# Mutating a minibinder against glycine cleavage system H protein

The target is the glycine cleavage system H protein from Limosilactobacillus.

Target sequence: MRELANPWHQEYQGRVVVLSLTTEAQRILGPVEYWDLPEVGAKVVSNQPLIVVMAKWRYTDLTLPVNGTVVARNPRAVGWAERGATDWILRIECN

Starting binder: GLSMEEAAKKMLKKIRDPEVRAILEEVARLGYEGYTAEEIIEELQKKFPGLARSVEVIVEKVVEEAQQ

Structure prediction before any mutation:
Amino acid sequence: MRELANPWHQEYQGRVVVLSLTTEAQRILGPVEYWDLPEVGAKVVSNQPLIVVMAKWRYTDLTLPVNGTVVARNPRAVGWAERGATDWILRIECN
Amino acid sequence: GLSMEEAAKKMLKKIRDPEVRAILEEVARLGYEGYTAEEIIEELQKKFPGLARSVEVIVEKVVEEAQQ
């Protein structure tokens, strides 16, 4: 099974990074059914597996690519993902 | 391989969502009591009728975890 070493596409808006899955990560995981995401306000560090995903082809945890504070979660991605889930997942204000 | 109970308990170490945890706890209990995955789905869909899809997905992932 292929490794999800770098699953995150990063788009910066000042100090805030907007995270979405790369096309490769989406292909490896398949359609996502469920996200367990850190809460808004949570401090996050890049070496901790703080995210759990249940997708068609894989159940796994994911690390984040940055250290910072969660400032937003896409409401369509939180918990049981709706069919046709959007492209962004989290916004993190970087340290 | 892991038993259904062992796999569900392993997943409980990572999941924070109380609803998913409640389902996983039931999967662990029923697995300990010797229920098959299909029997667990059937029992839990009766217990959580509004969560029928969630039960199916969670049990499927427990089975996959047990096989690894």
């Amino acid at each position: 099974m292929r490794e999800l070493a770098n699953p995150w596409h990063q788009e910066y808006q000042g100090r805030v990074v907007v995270l979405s899955l790369t096309t490769e990560a989406q292909r490896i995981l398949g359609p996502v059914e469920y996200w367990d995401l850190p809460e808004v306000g949570a401090k996050v560090v890049s070496n901790q597996p703080l995210i759990v995903v249940m997708a068609k082809w894989r159940y796994t945890d994911l690390t984040l690519p940055v250290n910072g504070t969660v400032v937003a979660r896409n409401p369509r991605a939180v918990g049981w993902a709706e069919r046709g889930a959007t492209d962004w997942i989290l916004r993190i204000e970087c340290n | 391989g892991l038993s259904m109970e062992e796999a569900a308990k392993k997943m409980l170490k990572k999941i924070r969502d109380p609803e998913v945890r409640a389902i996983l706890e039931e999967v662990a209990r029923l697995g300990y009591e010797g229920y098959t995955a299909e029997e667990i789905i059937e029992e839990l869909q009766k217990k959580f009728p509004g969560l029928a899809r969630s039960v199916e997905v969670i049990v499927e992932k427990v089975v996959e975890e047990a096989q690894q």

All structures and binding changes here are computed predictions, not laboratory measurements.

## Helices 2 and 4

Mutant 1 is Val20→Tyr, at a helix 2 valine resting against target Tyr34 and Trp80. It is computed to be strongly unfavorable. No reliable complex emerges, probably because the space beside these rings cannot hold another.

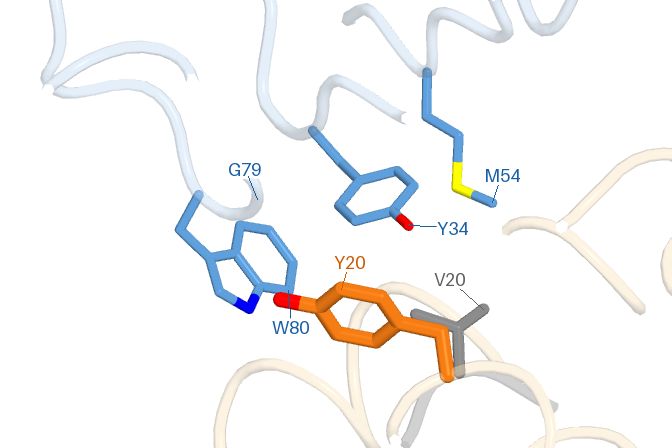
Val20→Tyr, with the old side chain in gray, the new in orange, and target Tyr34, Met54 and Trp80 in blue. Here and below, any dashes link polar atoms that lie close in one sampled model; a bond that most other predictions lack is treated as absent in the text.

Mutant 2, Lys61→Arg, replaces a helix 4 lysine that lies on target Met54 and Tyr59 and hydrogen-bonds to the Ala55 and Lys56 backbone. The swap is computed to be unfavorable. Arginine gains a salt bridge to target Glu33 but loses Tyr59 and Lys56, while binder Arg53 loses its own Glu33 bridge, suggesting that the arginines compete.

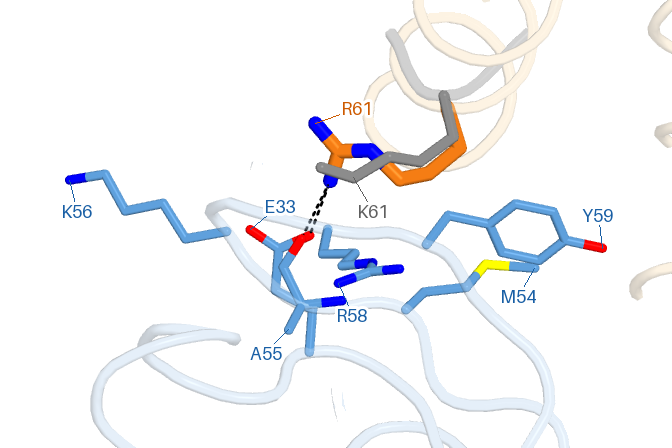
Lys61→Arg with target Glu33, Met54, Ala55, Lys56 and Tyr59.

Mutant 3, Val57→Ala, trims a helix 4 residue touching target Glu33 and Trp80. The computed effect is strongly unfavorable. The binder has no dependable placement, so valine's nonpolar bulk may be needed to seat the helix.

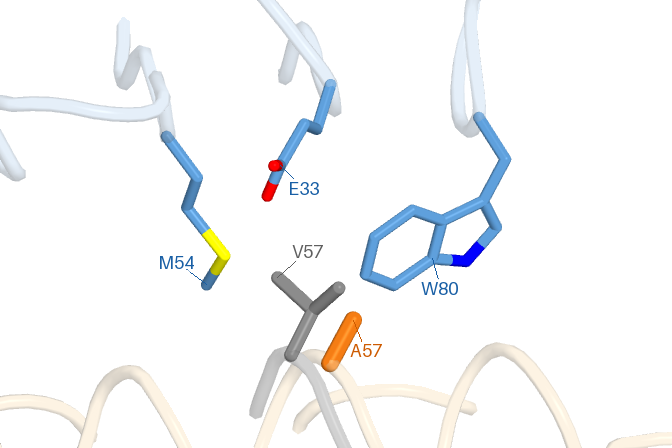
Val57→Ala with target Glu33, Met54 and Trp80.

Mutant 4 is Ala52→Met, at a helix 4 position without persistent target contact. Computed to be strongly favorable, it replaces the starting design as the incumbent. Met52 also stays off the target, but neighboring Arg53 now meets target Trp80 and hydrogen-bonds to the Glu33 and Ala81 backbone. The benefit may come indirectly, from positioning that arginine.

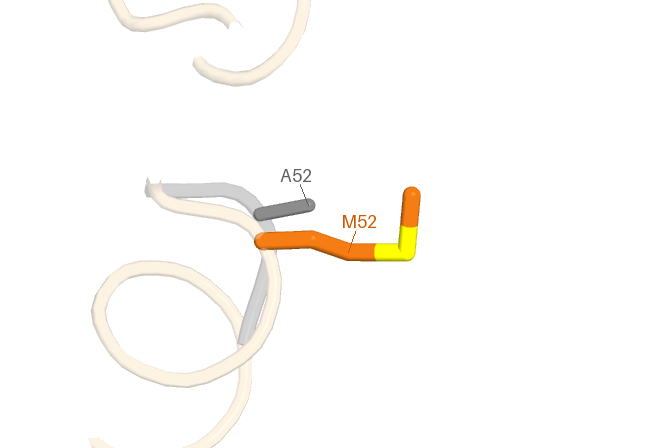
Ala52→Met, with no target residue close enough to draw.

## The loop after helix 1, and helix 4

Mutant 5, Ile15→Val + Asp17→Ile, alters loop residues: Ile15 touches target Val52, and Asp17 leans on and hydrogen-bonds to target Tyr34. The pair is computed to be strongly unfavorable. No convincing binding mode remains; reduced packing, a missing hydrogen bond or both could be responsible.

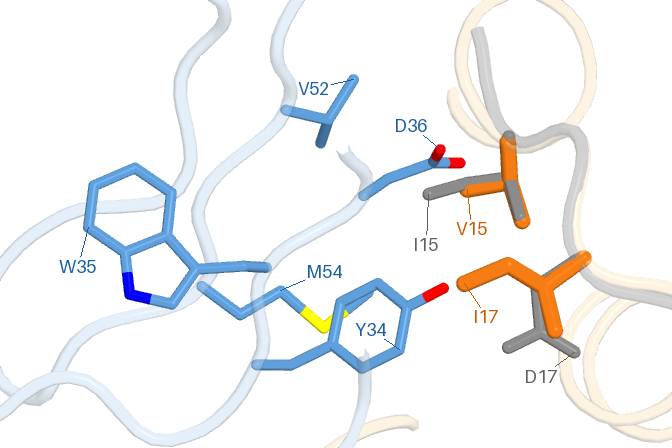
Ile15→Val + Asp17→Ile overlaid on the earlier pose, with target Tyr34, Asp36 and Val52.

Mutant 6 is Glu19→Lys + Ser54→Ala. Glu19 in helix 2 only grazes target Trp80, while Ser54 in helix 4 sits against it and hydrogen-bonds to it. The result is computed to be strongly unfavorable. Lys19 finds no lasting partner, and Ala54 keeps only the packing. Binder Arg53 also loses the contacts gained in mutant 4, which plausibly contributes.

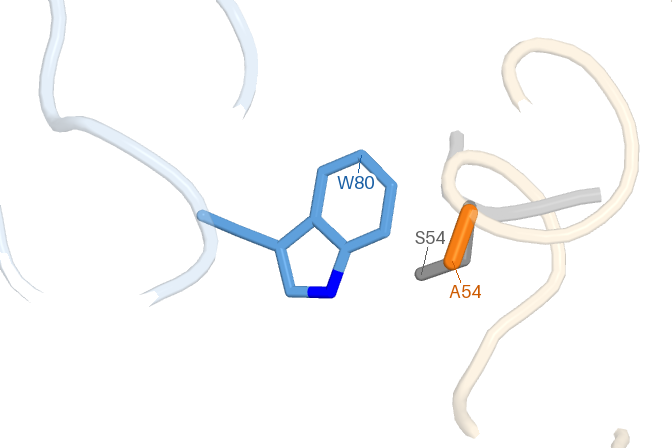
Ser54→Ala beside target Trp80.

Mutant 7 makes Arg53→Met + Lys61→Ala + Glu65→Lys along helix 4. Arg53 engages target Glu33, Trp80, Ala81 and Arg83, Lys61 reaches Met54, Ala55, Lys56 and Tyr59, and Glu65 touches Tyr59. Together they are computed to be strongly unfavorable. Ala61 and Lys65 preserve packing, but Met53 disengages and position 61 loses its hydrogen bonds. Lost polar anchoring is a likely cause, though no mutation is isolated.

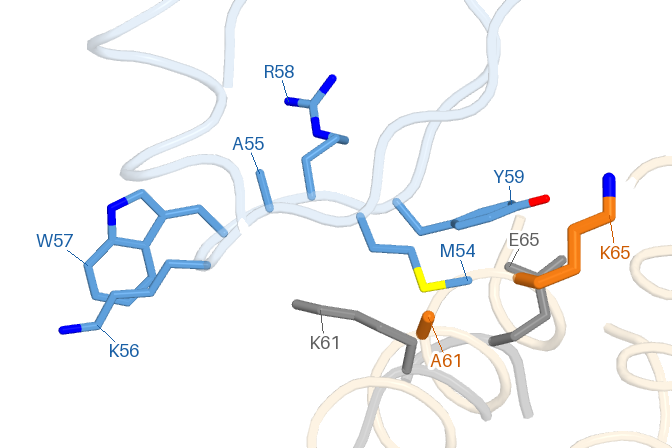
Lys61→Ala + Glu65→Lys with target Met54, Ala55, Lys56 and Tyr59.

## Helix 1, its loop and the periphery

Mutant 8, Arg29→Glu, reverses a helix 2 charge that has no stable target partner. It is computed to be unfavorable. Glu29 has no partner either, so contacts do not explain the result.

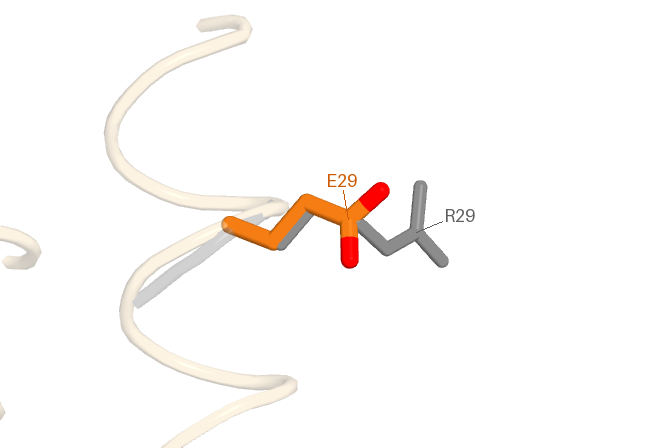
Arg29→Glu, with no target residue within drawing range.

Mutant 9 is Met11→Ile + Ile15→Asn. Met11 in helix 1 rests on target Tyr59, and loop residue Ile15 on target Val52. This combination is computed to be strongly unfavorable. The docking becomes uncertain, perhaps because a branched residue and a polar amide fit these nonpolar contacts poorly.

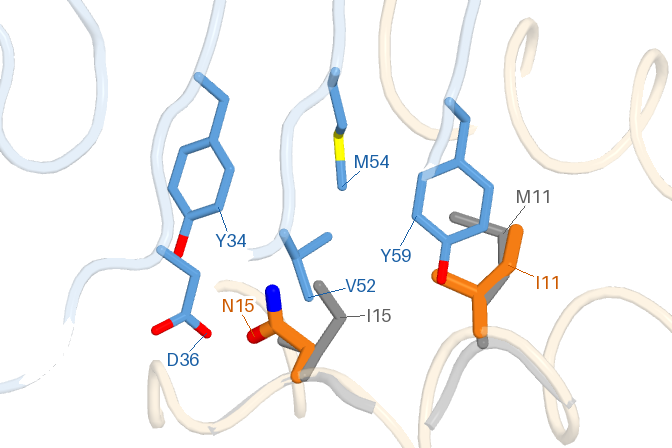
Met11→Ile + Ile15→Asn overlaid on the earlier pose, with target Val52, Met54 and Tyr59.

Mutant 10, Gly1→Ser + Thr36→Ser, changes loop residues lacking consistent target contact. The pair is computed to be favorable and joins Met52 in the incumbent. Neither serine engages the target, leaving the gain unexplained.

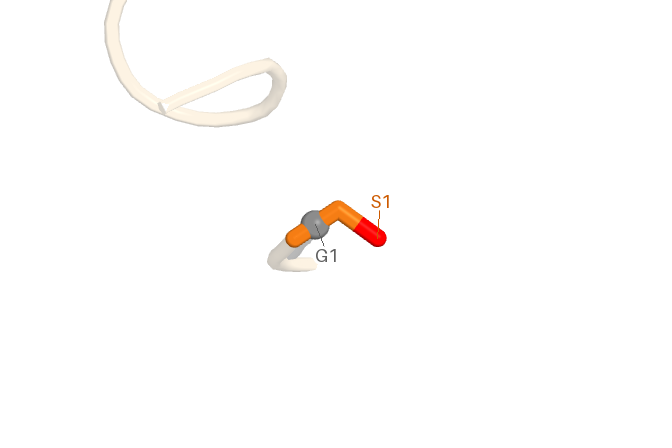
Gly1→Ser, with no target residue near enough to show.

Mutant 11, Leu2→Met + Arg29→Glu + Leu51→Lys, combines two loop positions with the helix 2 site, none in sustained contact with the target. The set is computed to be favorable, and all three mutations carry forward. No new contact accounts for this. Arg29→Glu was unfavorable alone, so its companions may outweigh it, or its effect may depend on context.

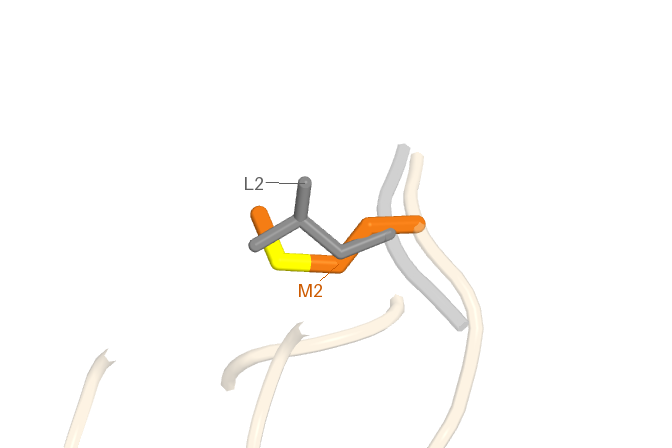
Leu2→Met, with no target residue close enough to appear.

## Around target Tyr34, Asp36 and Trp80

Mutant 12 is Asp17→Lys + Val57→Met. Asp17 hydrogen-bonds to target Tyr34, and Val57 nestles among target Glu33, Met54 and Trp80. The computed outcome is unfavorable. The binder shifts: Lys17 forms a salt bridge with target Asp36 and reaches Leu50, Val52 and Asp61, while Met57 meets Tyr34. Binder Lys14 and Arg16 lose their salt bridges, apparently a poor trade.

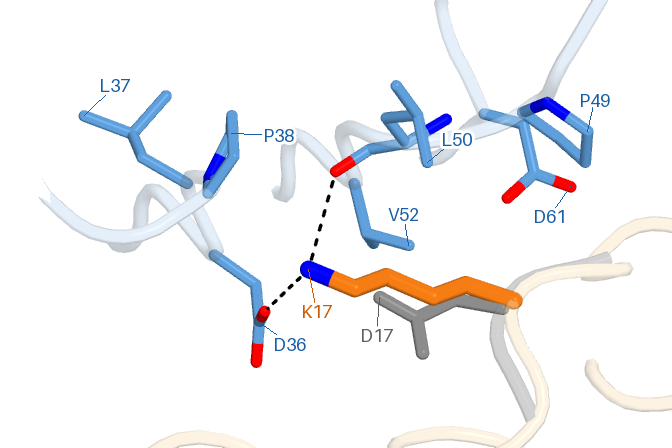
Asp17→Lys, with the old binder overlaid on the new pose near target Asp36, Leu50, Val52 and Asp61.

Mutant 13, Ile58→Tyr, replaces a helix 4 residue lying against target Met54 and Trp80. It is computed to be strongly unfavorable. The binder cannot be placed reliably, suggesting that the ring is too large for this spot.

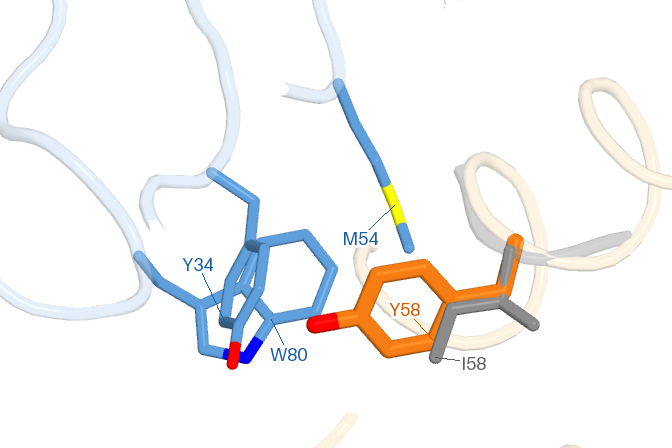
Ile58→Tyr superposed on the earlier pose, with target Tyr34, Met54 and Trp80.

Mutant 14, Asp17→Met + Ser54→Met, changes partners of target Tyr34 and Trp80, respectively. The two together are computed to be unfavorable. Both methionines touch Trp80, and Met17 also contacts Tyr34 and bonds through its backbone to target Asp36. This may not repay the lost Tyr34 hydrogen bond and binder Arg53's lost packing against target Trp80 and Arg83.

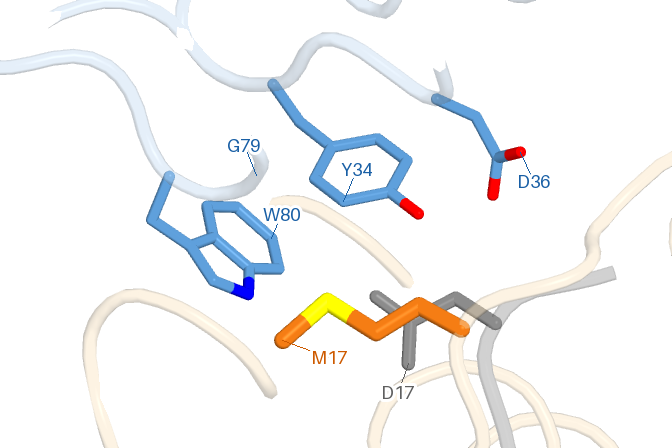
Asp17→Met with target Tyr34, Asp36 and Trp80.

Mutant 15 is Lys14→Leu + Arg16→Trp + Ile58→Met. Lys14 in helix 1 pairs with target Asp61, loop residue Arg16 holds target Asp36 and the Leu50 backbone, and Ile58 touches target Met54 and Trp80. The trio is computed to be strongly unfavorable. No trustworthy complex results, possibly because two salt bridges are removed at once.

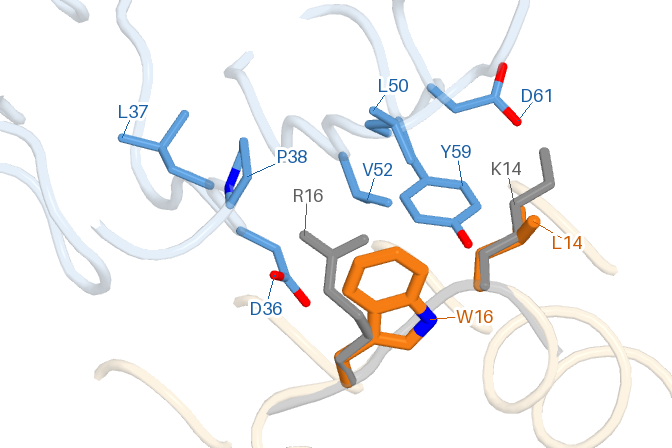
Lys14→Leu + Arg16→Trp overlaid on the earlier pose, with target Asp36, Leu50 and Asp61.

Mutant 16, Arg16→Ile + Asp17→Met + Lys61→Trp, replaces residues that hydrogen-bond to target Asp36, Leu50, Tyr34, Ala55 and Lys56. Its effect is computed to be strongly unfavorable. The binding mode is unresolved, probably because these hydrophobic side chains cannot reproduce the polar network.

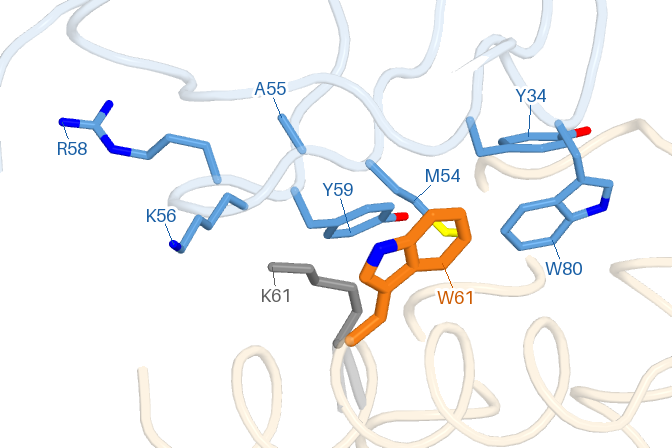
Lys61→Trp superposed on the earlier pose, with target Met54, Ala55, Lys56 and Tyr59.

Mutant 17, Asp17→Leu + Lys61→Asn, again changes the partners of target Tyr34 and the Ala55–Lys56 backbone. It is computed to be strongly unfavorable. Leu17 touches target Tyr34 and Asp36, bonding to the latter through its backbone, while Asn61 merely brushes Met54, Ala55 and Tyr59. Asparagine's shorter reach may contribute, as may hydrogen bonds lost from binder Asp17 and Arg53.

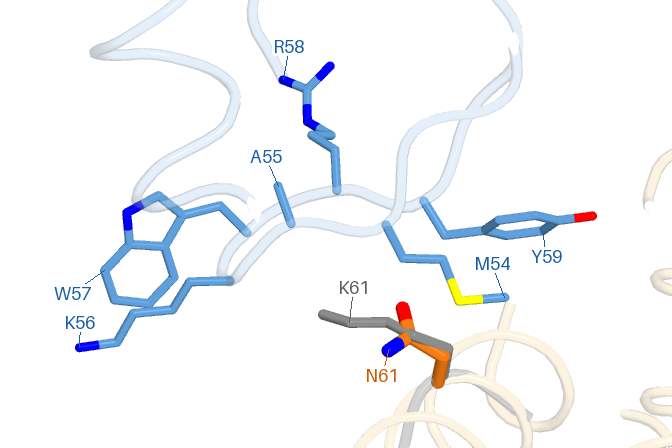
Lys61→Asn with target Met54, Ala55, Lys56 and Tyr59.

Mutant 18, Ser54→Trp, enlarges the small residue facing target Trp80. The substitution is computed to be strongly unfavorable. The tryptophans touch, but binder Arg53 loses Trp80 and its hydrogen bond to the target Glu33 backbone, suggesting that the bulk displaces it.

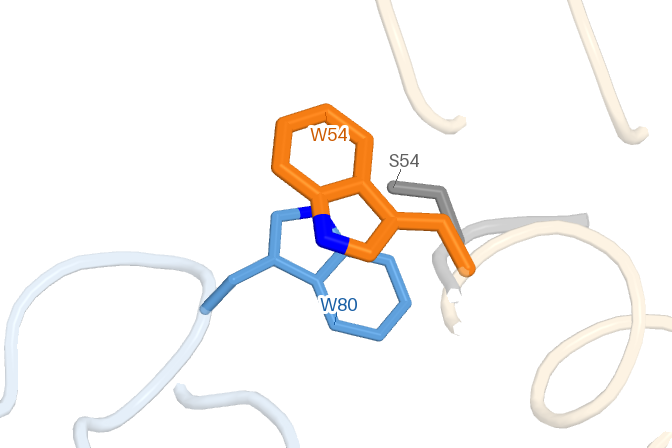
Ser54→Trp beside target Trp80.

Mutant 19, Arg16→Asp, reverses the loop charge that engages target Asp36 and the Leu50 backbone. This reversal is computed to be strongly unfavorable. No credible placement survives, as might follow if a salt bridge gives way to repulsion between aspartates.

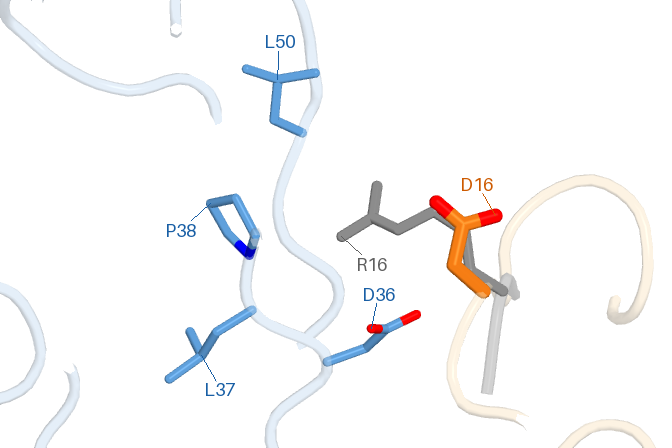
Arg16→Asp with target Asp36, Leu37, Pro38 and Leu50.

## The whole interface

The best design is mutant 11, carrying Gly1→Ser + Leu2→Met + Arg29→Glu + Thr36→Ser + Leu51→Lys + Ala52→Met. Relative to the start, this set is computed to be strongly favorable, and the interface is predicted with confidence.

Final binder: SMSMEEAAKKMLKKIRDPEVRAILEEVAELGYEGYSAEEIIEELQKKFPGKMRSVEVIVEKVVEEAQQ

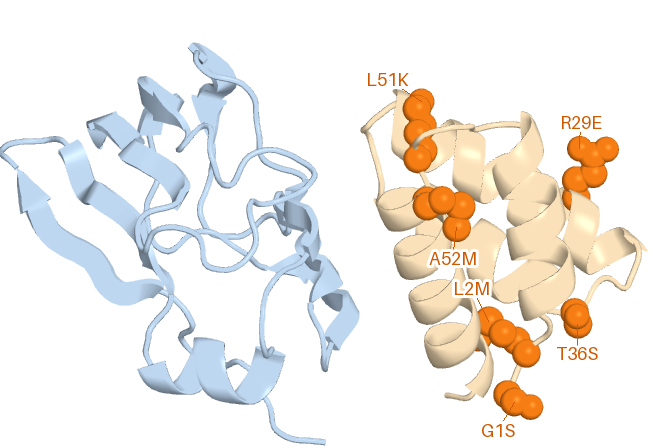
The final complex, with the target pale blue, the binder pale orange and side chains that differ from the start as orange spheres.

The predictions favor keeping the contacting residues and varying their surroundings, since every gain comes from positions without steady target contact. In the binder's loop, they favor arginine at 16 against target Asp36. Binder Met11, Lys14, Ile15 and Asp17 also appear worth keeping, opposite target Tyr59, Asp61, Val52 and Tyr34, respectively, though these are changed only in combinations.

On helix 4, the predictions favor lysine at 61 to reach the target backbone, Arg53 positioned against target Glu33 and Trp80, and a small serine at 54. Binder positions 20, 57 and 58 suit branched aliphatic side chains against the target patch of Tyr34, Met54 and Trp80. The changes to avoid are large aromatics at binder positions 20, 54 or 58, trimming Val57, and trading the polar anchors for hydrophobic or oppositely charged residues.